# Nanobody mutations at the interface with a DUF192 protein

The target is a DUF192 domain-containing protein from an Omnitrophica bacterium: MVIFYVLQRPQQPVQVCSASPANGGANVCVNVEVVSSKKDTQRGLQGRKGLGHNRGILFVFDRDDRYRFWMKDMKFPIDIIWLDRQDRIVAINENVPPCPADPCPVYIPPANARYVLEVSAGFSRAHDLKPGGRVIVKGIRWTKLQT

The starting binder is a nanobody (VHH): QVQLVESGGGLVQAGGSLRLSCAASGRTSSIIEMGWFRQAQGKEREFVATILRSDSSTYYTNSVKGRFTISRDDATNTVYLQMNSLKPEDTAIYYCAAILYSDSRNYNFGDDQLYWGQGTQVTVSS

In silico complex, binder last:
Amino acid sequence: MVIFYVLQRPQQPVQVCSASPANGGANVCVNVEVVSSKKDTQRGLQGRKGLGHNRGILFVFDRDDRYRFWMKDMKFPIDIIWLDRQDRIVAINENVPPCPADPCPVYIPPANARYVLEVSAGFSRAHDLKPGGRVIVKGIRWTKLQT
Amino acid sequence: QVQLVESGGGLVQAGGSLRLSCAASGRTSSIIEMGWFRQAQGKEREFVATILRSDSSTYYTNSVKGRFTISRDDATNTVYLQMNSLKPEDTAIYYCAAILYSDSRNYNFGDDQLYWGQGTQVTVSS
Repeated sequence: MVIFYVLQRPQQPVQVCSASPANGGANVCVNVEVVSSKKDTQRGLQGRKGLGHNRGILFVFDRDDRYRFWMKDMKFPIDIIWLDRQDRIVAINENVPPCPADPCPVYIPPANARYVLEVSAGFSRAHDLKPGGRVIVKGIRWTKLQT
Repeated sequence: QVQLVESGGGLVQAGGSLRLSCAASGRTSSIIEMGWFRQAQGKEREFVATILRSDSSTYYTNSVKGRFTISRDDATNTVYLQMNSLKPEDTAIYYCAAILYSDSRNYNFGDDQLYWGQGTQVTVSS
């Protein structure tokens, strides 16, 4: 018997939250667009002009890996935050600039990740996010499948 | 499409050295990352080292840091793995890998753009 888990379409806004010293230790949350299909993860935020206030994108992958990211066809700087499947921050690249021409710099986490969170540049510093810290991911649902 | 040919494997005593080579041919201008993986008998294939084309940055698995060095010669589209201070636990089939360019925001060694060589055996005797 083989057990799989598949991402269900969220019925509520998905949020990623962390305690913030700048907010008196209270949680700060971003509303995230979740991308999990091959097409959507390949595109990410390419072609977009920016992110709204307290908004981001959460890449949800189907396995642990050291996902390489780059800023090809991006139009604004971001923070890239790798999360493992226990919602711990594996690595942060702050203020990552768009790549104007090939070859693009590549950003690689030092350990496996399951999720990647992209937010506006400066968010991680403003909220004192660090590798080894945890976030809370709200609103993601998984359906267990048995075969 | 890309073809990868490994060479330089063999039998060596513990503490010895070997240099592996991986020559790439075909659409080599599309290669964005090359590296080495290894598979010991009864184990899953594991990452060893990679090198980026963009800035020649290198990455290593912890068990080989300080002992192995990956390098690249762009003129010949060849990647090398210098393996020093070899230990019996380094015994494995070593595979060269290459990842080709795409328009995607991200990639990994599980992507459709991944190419593997046939492998070369490294055996370290005690």

The site includes a helical segment around target Thr41 and Gln42, a loop running from Asp65 to Met74, and nearby Val106, Ile108 and Glu118. The nanobody meets it mainly through CDR3, supported by CDR1 and CDR2. Numbering is sequential along each chain and follows no antibody scheme. All structures and binding effects described here are computed rather than measured.

## CDR3 along the target loop

The Y101A mutation shortens binder Tyr101, which lies against target Trp70, Lys72 and Asp102 and hydrogen bonds to Lys72. The calculation strongly favors this variant over the start, making it the best design so far. Ala101 only grazes Trp70, so the contacts do not explain the gain. One possibility is that accommodating the large ring costs more than its interactions return.

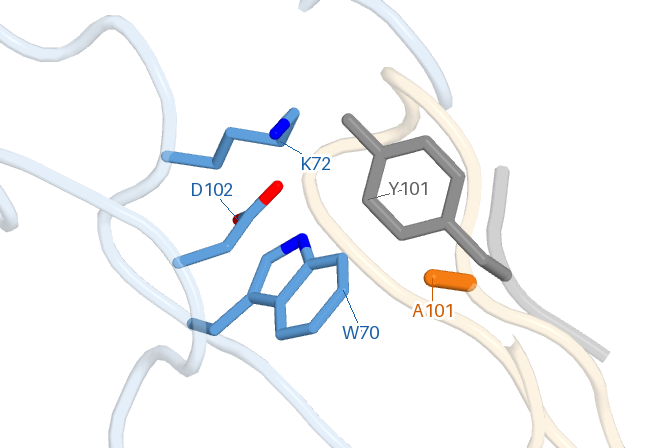
Y101A beside target Trp70, Lys72 and Asp102, with the old side chain gray, the new one orange and target residues blue. The close-ups each come from a single predicted structure, whose polar contacts are dashed; the discussion ignores those that don't recur across predictions.

With Ala101 in place, N106I replaces binder Asn106, which hydrogen bonds to the backbone of target Thr41 and rests against Phe61 and Phe69. The variant ranks far worse and is dropped. Isoleucine touches the same residues, and binder Arg105 gains contact with target Arg43, but the hydrogen bond disappears. Nonpolar packing apparently cannot make up for it.

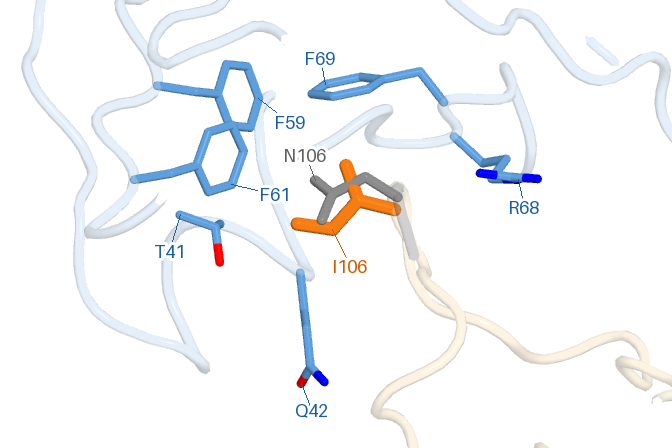
N106I among target Thr41, Phe59, Phe61 and Phe69.

S102A removes the hydroxyl of binder Ser102, a residue in only marginal contact with target Trp70 and Lys72. A much weaker binder is expected, so serine stays. Alanine makes the same faint contacts, while a hydrogen bond from binder Thr50 to target Arg68 is lost elsewhere. The serine may help shape CDR3, although its own target contacts offer no explanation.

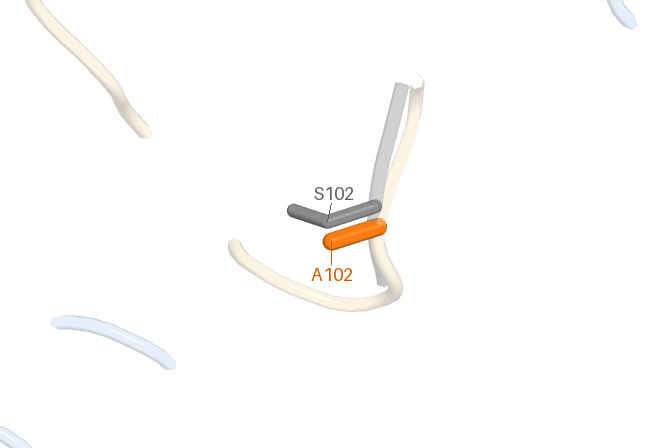
S102A, with no target residue near enough to be drawn.

Binder Tyr107 pairs its backbone with that of target Arg68 and packs against Arg68 and Val106; Y107G removes its side chain. This is strongly disfavored by the calculation. The variant cannot be placed reliably on the target, plausibly because glycine both gives up the packing and loosens the paired backbone.

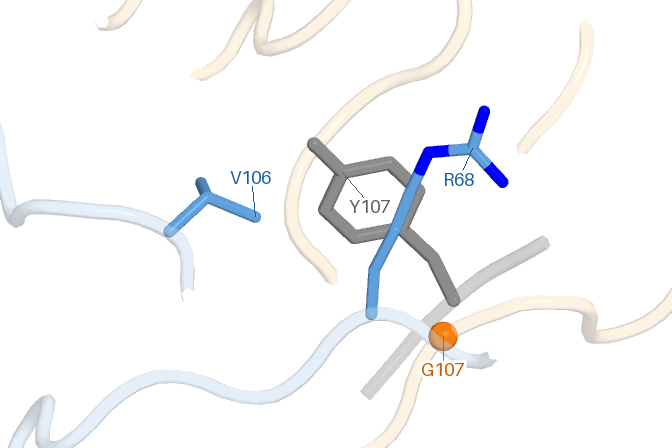
Y107G beside target Arg68 and Val106.

N106M puts a long, flexible side chain where binder Asn106 bonds to target Thr41 beside Phe61 and Phe69. It ranks worse than the best design so far. Methionine touches these residues and also target Tyr67; elsewhere, binder Arg105 reaches target Arg43 and binder Asn108 gains a hydrogen bond to target Asp65. The additions seem insufficient to offset the lost bond to Thr41.

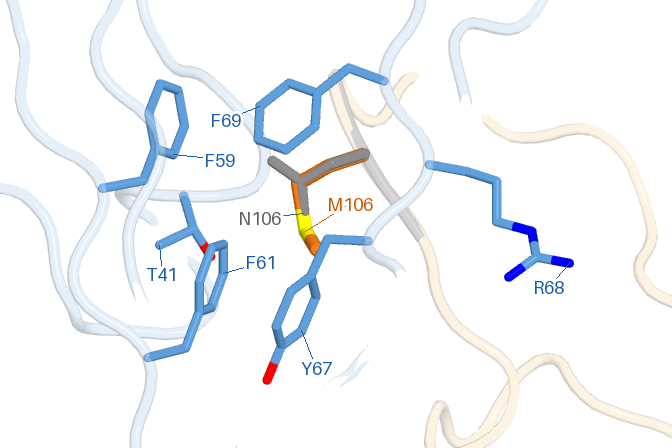
N106M among target Thr41, Phe61, Tyr67 and Phe69.

## Polar contacts and packing in CDR1 and CDR3

In CDR1, E33D shortens binder Glu33, the salt-bridge partner of target Arg68, by a methylene group. The variant is expected to be a much weaker binder and is set aside. No dependable bound arrangement emerges. Because the charge is unchanged, the result suggests that the carboxylate needs the reach of glutamate.

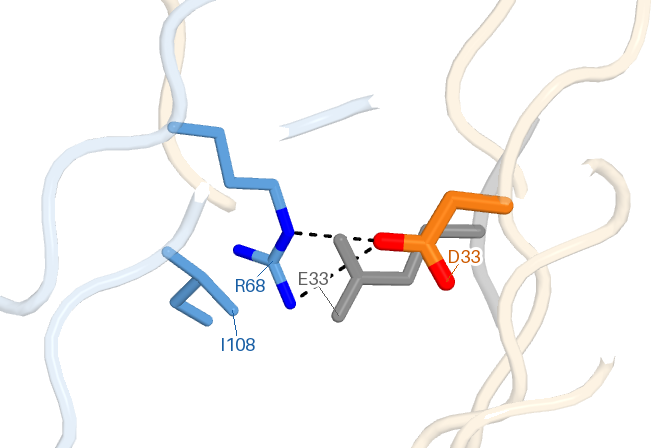
E33D near target Arg68 and Ile108.

N106D converts the amide of binder Asn106, next to the target's Thr41 backbone, Phe61 and Phe69, into a carboxylate. The calculation strongly disfavors the mutation and leaves the binding geometry uncertain. Aspartate has nearly the same shape, but its side chain cannot normally donate a hydrogen bond, and its charge is probably costly beside the aromatic rings.

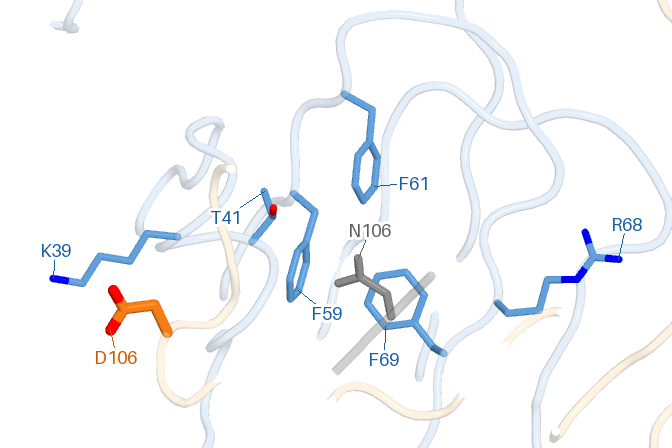
N106D laid onto the earlier design's pose, near target Thr41, Phe61 and Phe69.

R105V alters binder Arg105, which makes backbone hydrogen bonds with target Gln42 and Trp70, lies along Gln46 and Met74, and forms a salt bridge with Glu118. This variant ranks far worse, and arginine is retained. The modelled complex is unreliable, likely because short, uncharged valine can neither span this surface nor pair with Glu118.

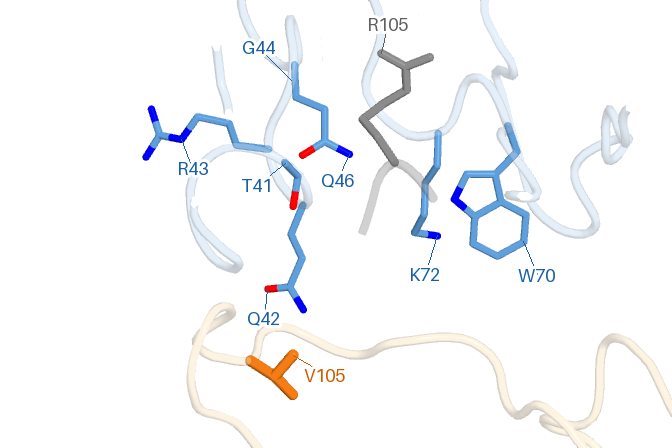
R105V laid onto the earlier design's pose, near target Gln42, Gln46 and Trp70.

N106H offers a polar ring in place of binder Asn106, with its hydrogen bond to target Thr41 and its contacts with Phe61 and Phe69. The result is disfavored by the calculation. Histidine keeps these neighbors but lacks the bond, suggesting that polarity helps here only with suitable geometry.

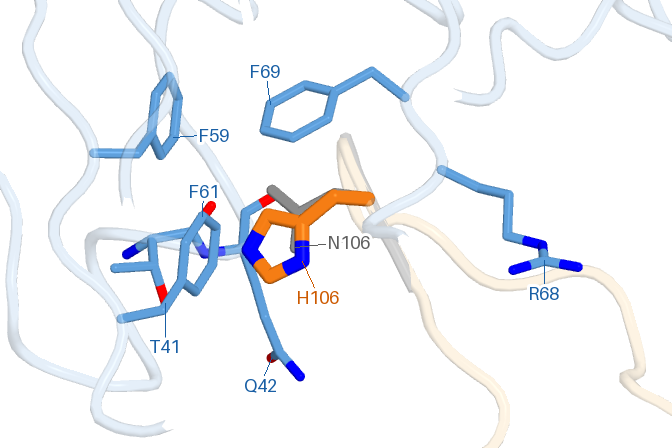
N106H among target Thr41, Phe59, Phe61 and Phe69.

Y107L exchanges the ring of binder Tyr107, which rests on target Arg68 and Val106, for a branched aliphatic group. Much weaker binding is predicted, leaving Y101A as the only mutation carried so far. The variant has no well-defined placement. Hydrophobicity alone appears inadequate, perhaps because a flat ring fits better against arginine.

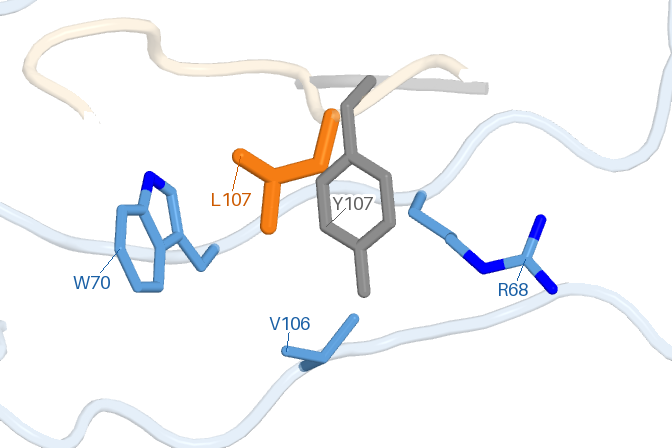
Y107L beside target Arg68, Trp70 and Val106.

## The surface around target Asp65, Arg68 and Ile108

In CDR2, Y59V reduces the size of binder Tyr59, which contacts target Ile108. The variant ranks better and becomes the best design so far. Val59 keeps the Ile108 contact and also touches target Arg66. A compact nonpolar side chain may fit this patch more easily than tyrosine does.

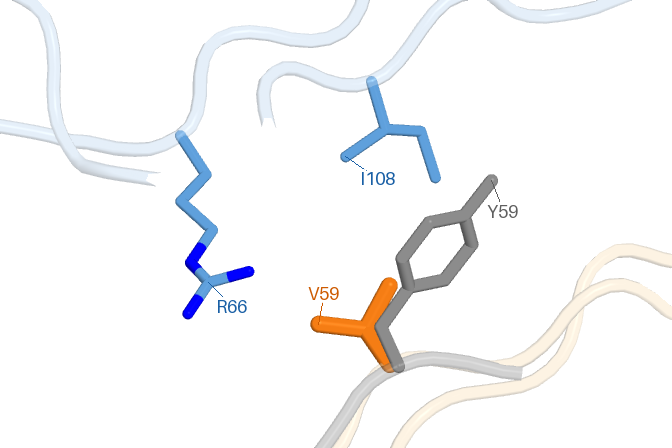
Y59V beside target Arg66 and Ile108.

On the Y59V/Y101A background, E33Y substitutes an aromatic residue for binder Glu33, which pairs with the charge of target Arg68. It is strongly disfavored by the calculation and is not kept. No trustworthy complex is predicted. Together with E33D, this points to a need for both negative charge and sufficient length.

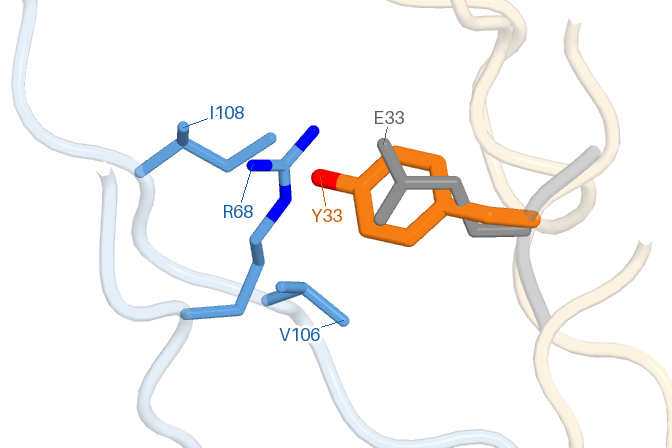
E33Y laid onto the earlier design's pose, near target Arg68, Val106 and Ile108.

Binder Phe109 in CDR3 also lies against target Arg68, and F109L replaces its ring with a smaller nonpolar group. This variant is expected to be a stronger binder, and the mutation is carried forward. Leu109 still contacts Arg68, so no new partner accounts for the gain; an easier steric fit is one possibility.

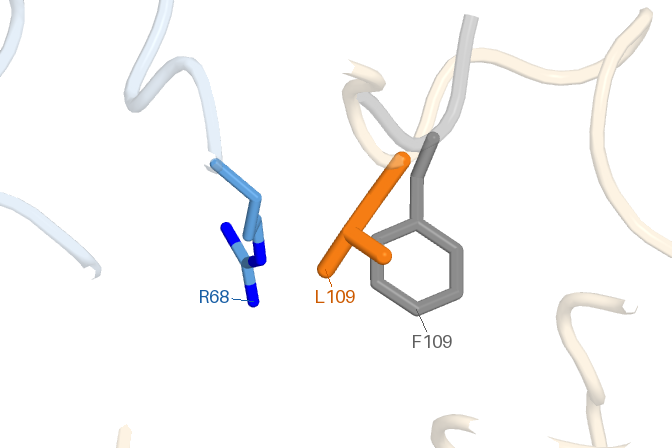
F109L beside target Arg68.

Y107Q introduces a flexible amide at binder Tyr107, where the ring meets target Arg68 and Val106. Compared with the best design so far, it ranks far worse, and tyrosine remains. As with glycine and leucine, the bound position is uncertain. The shared result suggests that the tyrosine side chain supports the backbone pairing with Arg68.

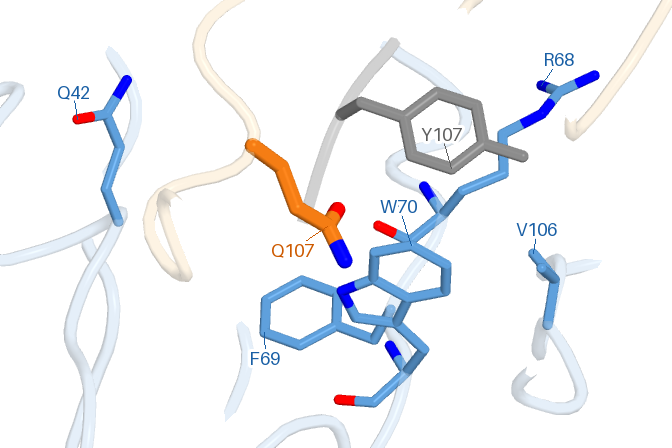
Y107Q laid onto the earlier design's pose, near target Arg68, Trp70 and Val106.

N108M replaces binder Asn108, which hydrogen bonds to target Asp65 and sits against Asp65 and Tyr67. The calculation strongly disfavors it. Methionine keeps the packing and extends to target Arg63, but loses the hydrogen bond. Leaving the Asp65 carboxylate beside a nonpolar group is a likely penalty.

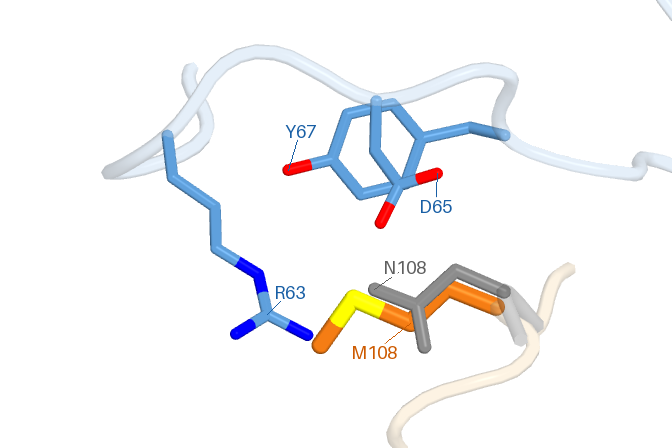
N108M beside target Arg63, Asp65 and Tyr67.

## The interface as a whole

The best design overall is Y59V/Y101A/F109L, which ranks far better than the start and has a confidently predicted interface.

Its sequence is: QVQLVESGGGLVQAGGSLRLSCAASGRTSSIIEMGWFRQAQGKEREFVATILRSDSSTVYTNSVKGRFTISRDDATNTVYLQMNSLKPEDTAIYYCAAILASDSRNYNLGDDQLYWGQGTQVTVSS

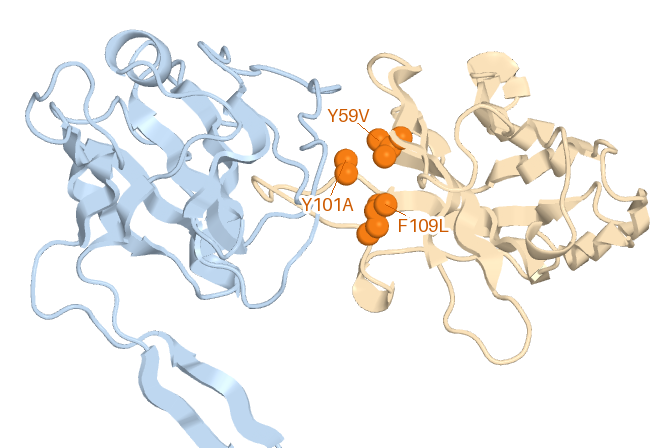
The final complex, with the target pale blue, the binder pale orange and the side chains of Y59V/Y101A/F109L as orange spheres.

The predictions favor a binder whose CDR3 pairs its backbone with target Gln42, Arg68 and Trp70 and presents specific side chains at positions 105 to 108. Binder Arg105 supplies a long, positive partner for target Glu118, and binder Tyr107 lays a ring against target Arg68 and Val106. Small neutral amides at binder 106 and 108 hydrogen bond to the target's Thr41 backbone and Asp65, respectively. From CDR1, Glu33 provides the charge and reach to engage target Arg68.

Around this core, the calculation prefers smaller nonpolar residues in the binder: valine at 59 against target Ile108, alanine at 101, and leucine at 109 against target Arg68. Serine is preferred to alanine at binder 102 despite its slight contact. The predictions argue against shortening or neutralizing the salt-bridge partners, removing the ring at 107, placing a negative charge at 106, or trading either asparagine's hydrogen bond for additional packing.